# Swapping residues in a minibinder for an invasion associated locus B family protein

The target was an invasion associated locus B family protein from Ancylobacter.

Target sequence: MPRFARRPAHALLGLGLLGLCTAAAQARVEEGWYVATRGEAVHLVLGVPDTDETSLDISCRPGSGTLDLRSFIGSSGLTPGEAAQIGFEGMRVRAAFPGKAVANAASGRVDVEGHGPLALFERVARSGRPFSLVVEGARHIISPAGLAEPYATFAKACAKG

Starting binder sequence: QEVEDAGPNLKGYQLVEEADTLEEAEEIAEEFFEKDFNVRIFEREDGNYDVYVKERRRRRRRQ

Computed backbone of the complex, before any changes:
């Protein structure tokens, strides 16, 4: 006596999918590396272009060979004004850029600024392997994919003459 | 003065695992990173770690 009528298996799953189409019209972009000029400074940015969604902003006055860095990934346990650092950690790289915690009024978070030489960041940028952006209480894992060309443009502008 | 010690920047991220140690969190993070996710690790006040991921998507839609 075959009895398969008691398993209406797929109909309920199909109904669940009807609600998934509501967001299909939204443009989707992803985080990447790009160069921008802002005032007299050149910037190497890790973020979503044409938005204010940024993870890391590295700026340099052309020819100075020195960097100002700002992390936007937040932190834990920092108060604005405290000494802090932006670190980069990977299999072949370990670099630190000392600075301070700063308030991010737009997000309500505490970010970190750092400062240091282009040559130190070049070791990070040339590693060819994944590395982490590290601040107190937060880490962001970064692929080297797409970094080489923007970095070359940035470094050419930033290098001491 | 609206300065606050805010939590991590998590727009578009989802919590996928919690870990007792950073080493464990990094192992979990590496697994998701190899699957083409953006990954962040945040330390909680209790010393445990949260692993957040965001699926990478194409930069623009093509019709």
């Amino acid at each position: 006596m075959p009895r398969f009528a008691r398993r209406p298996a797929h109909a309920l799953l199909g109904l669940g999918l009807l609600g998934l189409c509501t967001a299909a019209a939204q443009a989707r972009v992803e985080e990447g590396w790009y160069v921008a000029t802002r005032g007299e400074a050149v910037h190497l940015v890790l973020g979503v272009p044409d938005t204010d969604e940024t993870s890391l902003d590295i700026s340099c006055r052309p020819g100075s060979g020195t960097l100002d860095l700002r992390s936007f990934i937040g932190s834990s346990g920092l108060t604005p004004g405290e000494a802090a650092q932006i670190g980069f950690e990977g299999m072949r790289v370990r670099a630190a850029f000392p600075g301070k915690a700063v308030a991010n009024a737009a997000s309500g978070r505490v970010d970190v600024e750092g400062h240091g030489p282009l040559a130190l960041f070049e070791r990070v940028a040339r590693s060819g392997r994944p590395f982490s952006l590290v601040v107190e209480g937060a880490r962001h894992i970064i692929s080297p994919a797409g970094l080489a060309e923007p970095y070359a443009t940035f470094a050419k502008a930033c290098a001491k003459g | 003065q609206e300065v606050e010690d805010a939590g991590p920047n998590l727009k578009g991220y989802q919590l996928v695992e919690e870990a007792d140690t950073l080493e464990e969190a990094e192992e979990i993070a590496e697994e998701f990173f190899e699957k083409d996710f953006n990954v962040r690790i945040f330390e909680r006040e209790d010393g445990n770690y949260d692993v957040y991921v965001k699926e990478r998507r194409r930069r623009r839609r093509r019709q």

All structures and effects on binding described here came from computational prediction, and none was measured in a laboratory.

## G7A and K54R

With G7A and K54R, predicted binding came out stronger than for the starting design. In the binder's first helix, G7 had made a backbone hydrogen bond to target R109, whereas A7 packed against that residue. In the third strand, R54 kept the lysine's salt bridge to target E53.

The binder also shifted. Its N38 gained a hydrogen bond to target E30, F42 met target S75, and the E43 backbone hydrogen-bonded to target S76. Alanine favors helices and arginine pairs well with carboxylates, so either swap may have helped. Both were kept, making this candidate the working design.

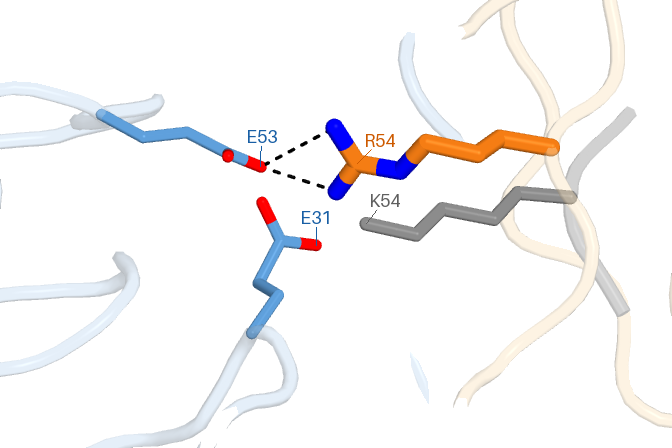
K54R near target E31 and E53, with the old binder laid onto the new pose, the old side chain gray, the new one orange and target residues blue. Each close-up shows one of several predicted models, with close polar atoms joined by dashes; a bond that most other predictions lack is treated as absent in the text.

## R59S

R59S versus the working design was about equivalent in predicted binding. The binder's loop arginine had rested against target A27, while serine found no lasting partner, and binder F42 moved off target S75. These contacts apparently contributed little. The swap was not kept.

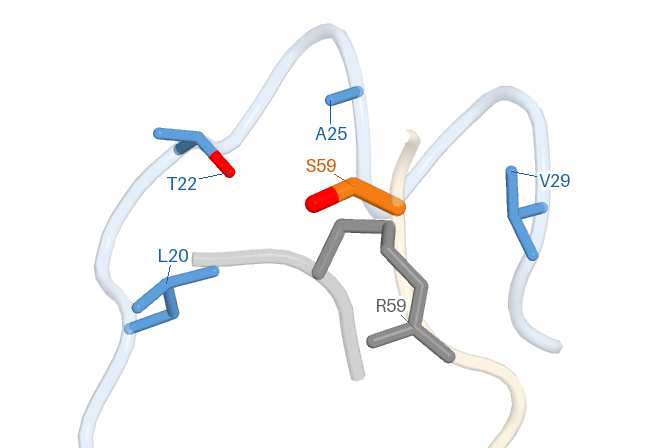
R59S with target L20, T22, A25 and V29, the old binder overlaid on the new pose.

## A29S and E55F

A29S with E55F left predicted affinity greatly diminished versus the working design. Binder A29, in the second helix, had only grazed target I141, as loop residue E55 had grazed target E30. The candidate could not be placed reliably, and such light contacts did not explain the loss. Serine may have weakened the helix, or phenylalanine may have suited the polar loop poorly. Both were discarded.

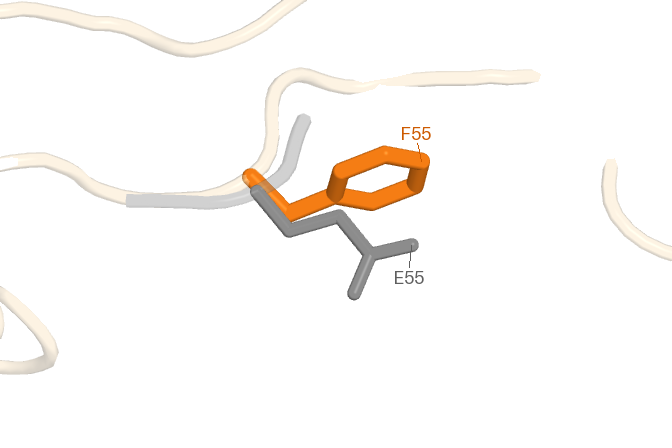
E55F laid onto the earlier pose, with no target residue near enough to draw.

## V39I and I41L

It seemed that V39I and I41L, placed in the working design, were highly unfavorable to predicted binding. Both sat in the binder's second strand, where V39 and I41 had paired backbone to backbone with target I141 and R139, respectively, and packed against them. No dependable pose emerged after the swaps. Paired strands may leave little room for an added methyl group or altered branching, although neither swap was tested alone. Neither was kept.

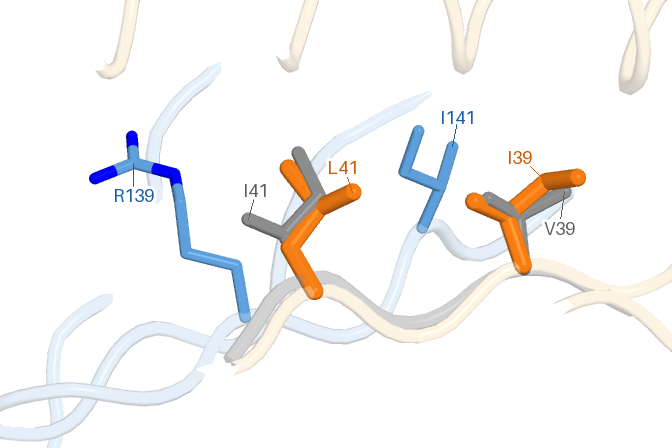
V39I and I41L laid onto the earlier pose, beside target R139 and I141.

## N9S and L22Y

The N9S and L22Y candidate was compared with the working design, and its predicted binding was judged far worse. Binder N9 had packed against target I73 and hydrogen-bonded to its backbone, whereas the shorter serine made no steady contact. In the second helix, Y22 kept leucine's packing against target R139 and added a hydrogen bond, but binder E26 lost its salt bridge to that arginine. Packing at target S75 and A27 also disappeared. The losses plausibly outweighed the new bond, and the pair was dropped.

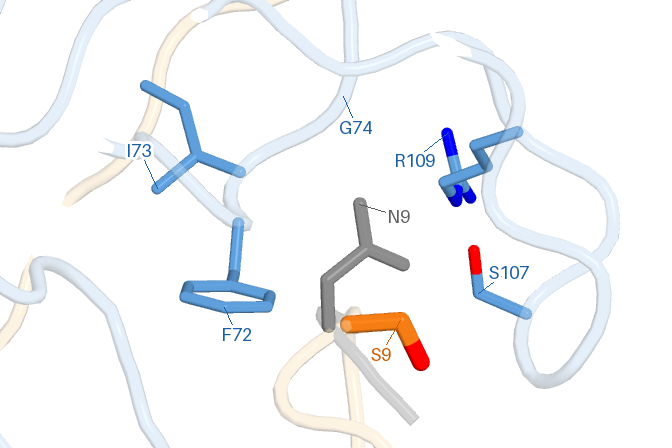
N9S among target F72, I73, G74, S107 and R109.

## E43Q and R57V

Predicted affinity after E43Q and R57V stood about level with that of the working design. Binder Q43, in the second strand, preserved the backbone hydrogen bonds to target S76 and G137, and loop residue V57 preserved the one to target E30. Main-chain bonds can survive a change of side chain, which may explain the tolerance. The working design stayed as it was.

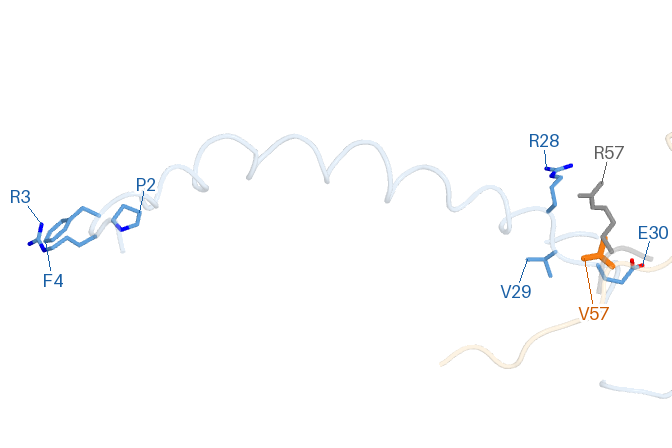
R57V near target R28, V29 and E30, with target P2, R3 and F4 also drawn.

## E43K

With E43K, predicted binding came out stronger than for the working design. Lysine made the same backbone bonds to target S76 and G137 as glutamate and still packed against G137. As the pose shifted, binder F42 and R59 left target S75 and A27, so the contacts did not explain the gain. Since the neutral glutamine had brought no evident benefit, a longer-range effect of positive charge was one possibility. E43K was carried forward.

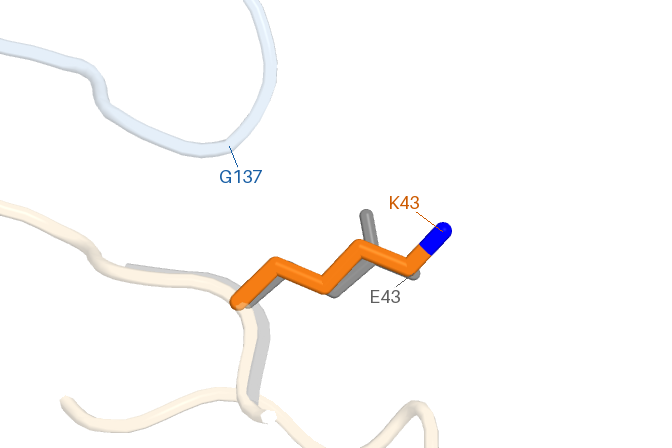
E43K beside target G137, the old binder overlaid on the new pose.

## E26K and R56W

E26K and R56W versus the working design gave weaker predicted binding. In the binder's second helix, E26 had formed a salt bridge with target R139, and lysine put a like charge there instead. Loop residue W56 still packed against target E30, but binder N38 lost its hydrogen bond to that glutamate, while binder I41 gained packing against R139. Repulsion was a plausible cause, though tryptophan may have contributed. Both swaps were set aside.

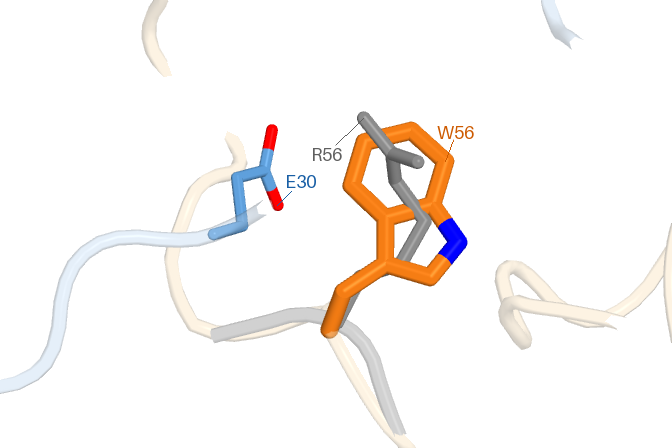
R56W beside target E30, the old binder overlaid on the new pose.

## K43G and R58A

K43G with R58A left predicted affinity sharply diminished versus the working design, with no reliable pose. Binder K43 had engaged target S76 and G137, whereas loop residue R58 had no steady partner. Glycine can make the same backbone bonds, but its flexibility may have loosened the strand presenting them. An effect of R58A could not be excluded, and neither swap was kept.

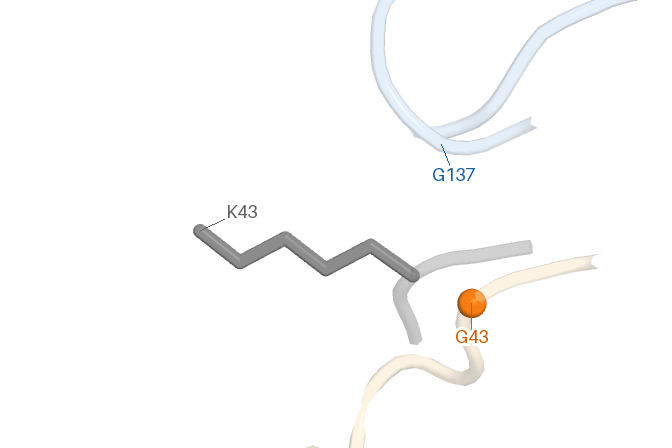
K43G beside target G137.

## A6Q and E17F

It seemed that A6Q and E17F, placed in the working design, were strongly unfavorable to modelled binding. In the binder's first helix, Q6 kept alanine's backbone bond to target R109 and added packing against it. In the first strand, E17 had touched target P2, while F17 made no lasting contact. These modest changes did not account for so large a decline. The candidate was discarded.

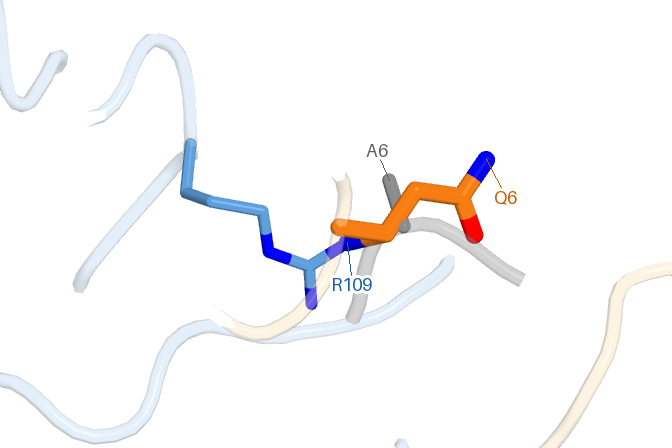
A6Q beside target R109.

## E17L and R60F

The E17L and R60F candidate was weighed against the working design, and its computed binding was judged far worse. Binder E17 had contacted target P2, and loop residue R60 had no regular partner. The new complex was too uncertain to interpret. Both swaps exchanged charge for hydrophobicity, which may have suited the binder's surface poorly, and neither was retained.

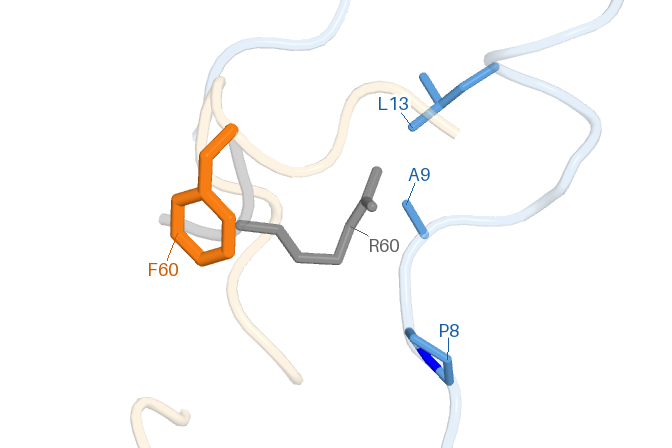
R60F laid onto the earlier pose, near target P8, A9 and L13.

## R40K

Predicted affinity after R40K stood below that of the working design. From the binder's second strand, R40 had hydrogen-bonded to target S55 and H140 and packed against target I73 and H140. Lysine kept only the H140 packing. Charge was conserved, so the loss probably reflected arginine's greater reach and its broad, hydrogen-bonding guanidinium group. The candidate was not adopted.

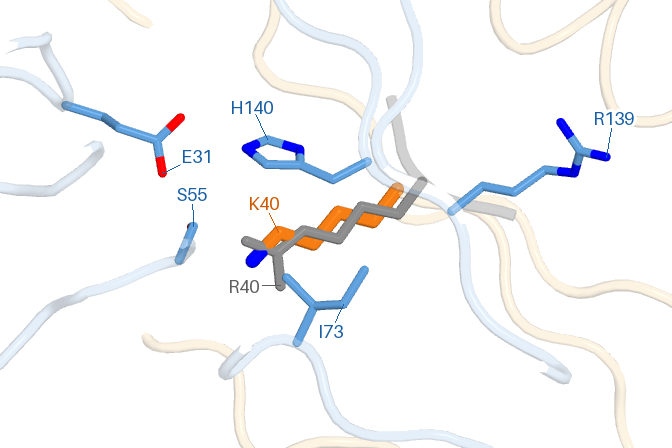
R40K among target E31, S55, I73, R139 and H140.

## Q14M and E17F

With Q14M and E17F, predicted binding came out far weaker than for the working design. Both lay in the binder's first strand, where Q14 had no steady target contact and E17 had met target P2. No trustworthy pose resulted, and the pair was dropped. A hydrophobic residue at position 17 had again accompanied a large loss, suggesting that the glutamate mattered, although it was never swapped alone.

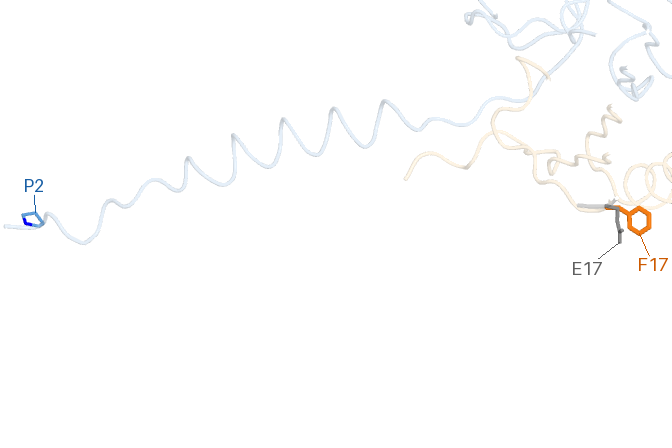
E17F beside target P2.

## K35D

K35D versus the working design was far weaker in predicted binding. Binder K35, in the second helix, had no lasting target contact. Aspartate packed against target A119, but with the binder in a different pose. Reversing the charge, or introducing a poor helix former, may have disfavored the earlier arrangement. Lysine was retained.

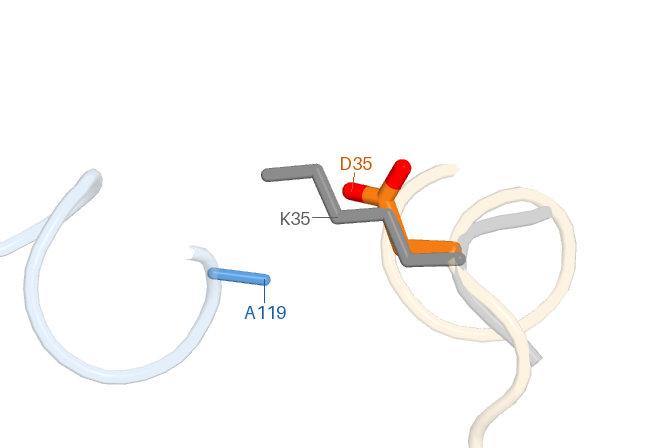
K35D beside target A119, the old binder overlaid on the new pose.

## P8M and R40K

P8M with R40K left predicted affinity improved over the working design. Binder P8 had lacked a steady contact, whereas M8 reached from its loop to target I73 and A138. Its neighbors A7 and N9 gained backbone-to-backbone bonds with target S75 and I73. Binder K40 again kept only its packing against target H140, F42 left target A138, and E26 approached the like-charged target E89.

R40K alone had been unfavorable in the same working design, so the gain pointed to P8M. Methionine plausibly covered a hydrophobic patch, while removing proline freed the loop to pair with the target. Both swaps were carried forward.

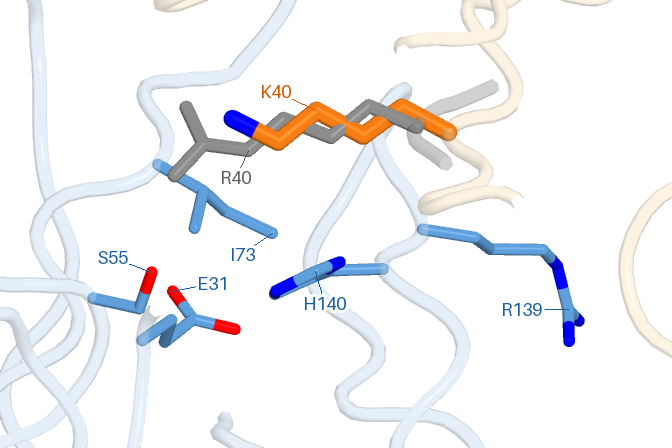
R40K in this candidate, with target E31, S55, I73, R139 and H140.

## F32W and R57K

It seemed that F32W and R57K, placed in the working design, were largely inconsequential for predicted binding. Neither aromatic residue at binder position 32, in the second helix, held a target contact. K57 kept the backbone bond to target E30 but lost arginine's salt bridge to target E53 and its packing against the like-charged target R28. Lost attraction and relieved repulsion may have balanced. Neither swap was adopted.

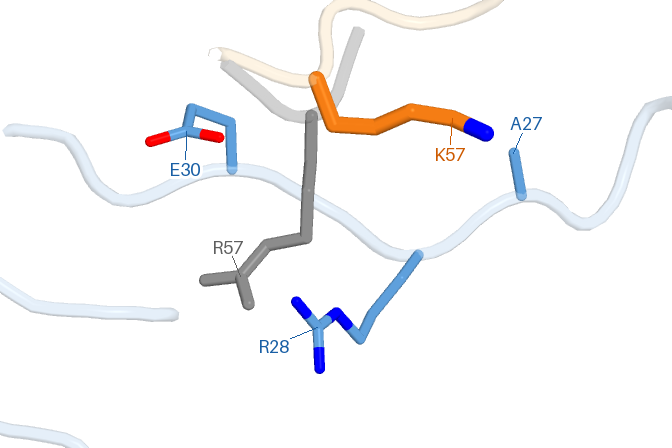
R57K near target A27, R28 and E30, the old binder overlaid on the new pose.

## A7Y and M8L

The A7Y and M8L candidate was compared with the working design, and its predicted binding was judged far worse. Binder A7 had bonded to the backbone of target S75, and M8 had packed against target I73 and A138. Their replacements merely brushed target R109. Binder N9 also lost its backbone pairing with I73, and I41 left target R139. Bulky tyrosine, branched leucine or both may have fitted poorly, and the pair was discarded.

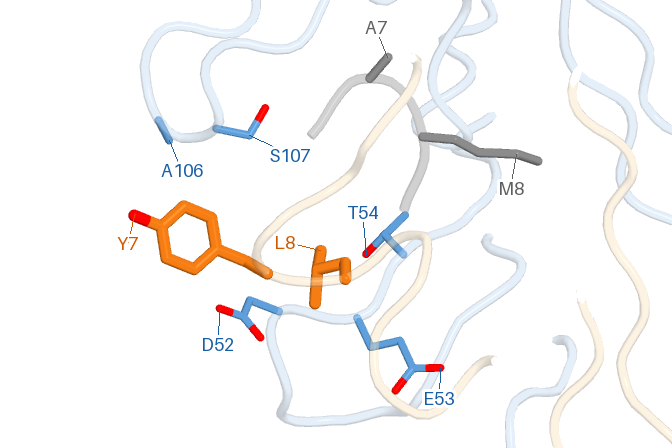
A7Y and M8L with target D52, E53, T54, A106 and S107, the old binder overlaid on the new pose.

## F32W and K35D

Predicted affinity after F32W and K35D stood below that of the working design. Neither position in the binder's second helix held a steady target contact before or after, but the pose shifted and binder R57 lost its salt bridge to target E53. The earlier decline with K35D alone made aspartate the likelier cause, presumably acting indirectly. Neither swap was kept.

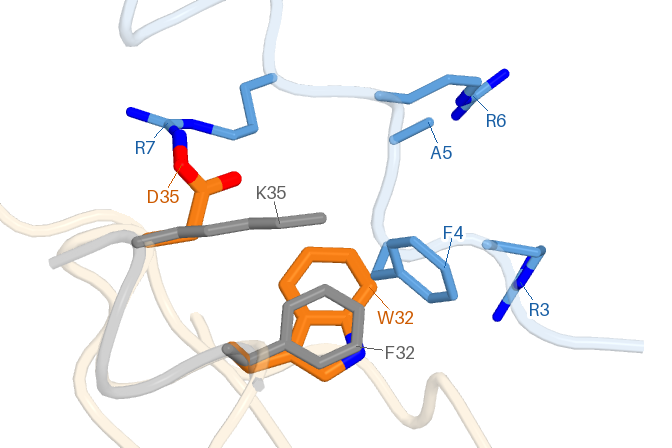
F32W and K35D with target R3, F4, A5, R6 and R7, the old binder overlaid on the new pose.

## G7A, P8M, R40K, E43K and K54R together

The best design carried these five swaps. Its predicted binding was far better than that of the starting design, and its interface was modelled with confidence.

Final binder sequence: QEVEDAAMNLKGYQLVEEADTLEEAEEIAEEFFEKDFNVKIFKREDGNYDVYVRERRRRRRRQ

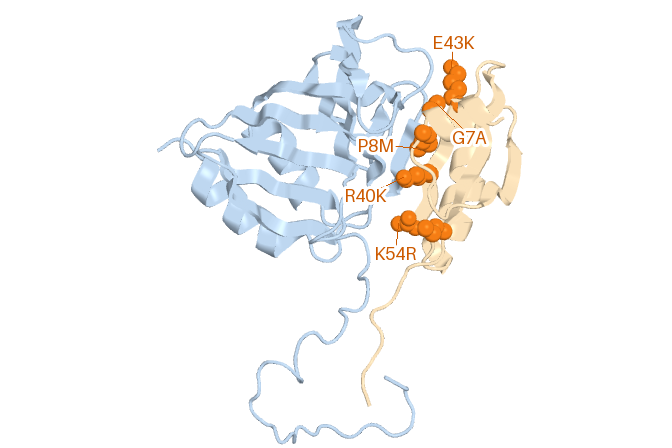
The final complex, with the target pale blue, the binder pale orange and side chains that differ from the start as orange spheres.

## What the predictions favored for this target

The predictions favored a binder strand, residues 39 to 43, paired with the target backbone from G137 to I141. The β-branched V39 and I41 suited this strand, and lysine was the best residue tried at 43. At 40, arginine outperformed lysine in the only direct comparison, although the best design carried lysine alongside M8.

Binder residues 7 to 9 formed another backbone attachment, at target I73 and S75. The favored combination was a small alanine, a flexible, hydrophobic methionine against target I73 and A138, and an asparagine. In the binder's second helix, L22 and the acidic E26 met target R139, while the aromatic F33, never swapped, covered target P130 and I141 to S143. Polar and basic binder residues N38, R54, R56 and R57 faced the acidic target E30 and E53, with positions 57 and 59 tolerating change.

The predictions disfavored aspartate at binder position 35. Evidence from paired swaps, which was less specific, also argued against glycine at 43, positive charge at 26, hydrophobic residues at 17, reshaped side chains at 39 and 41, and departures from A7, M8 and N9.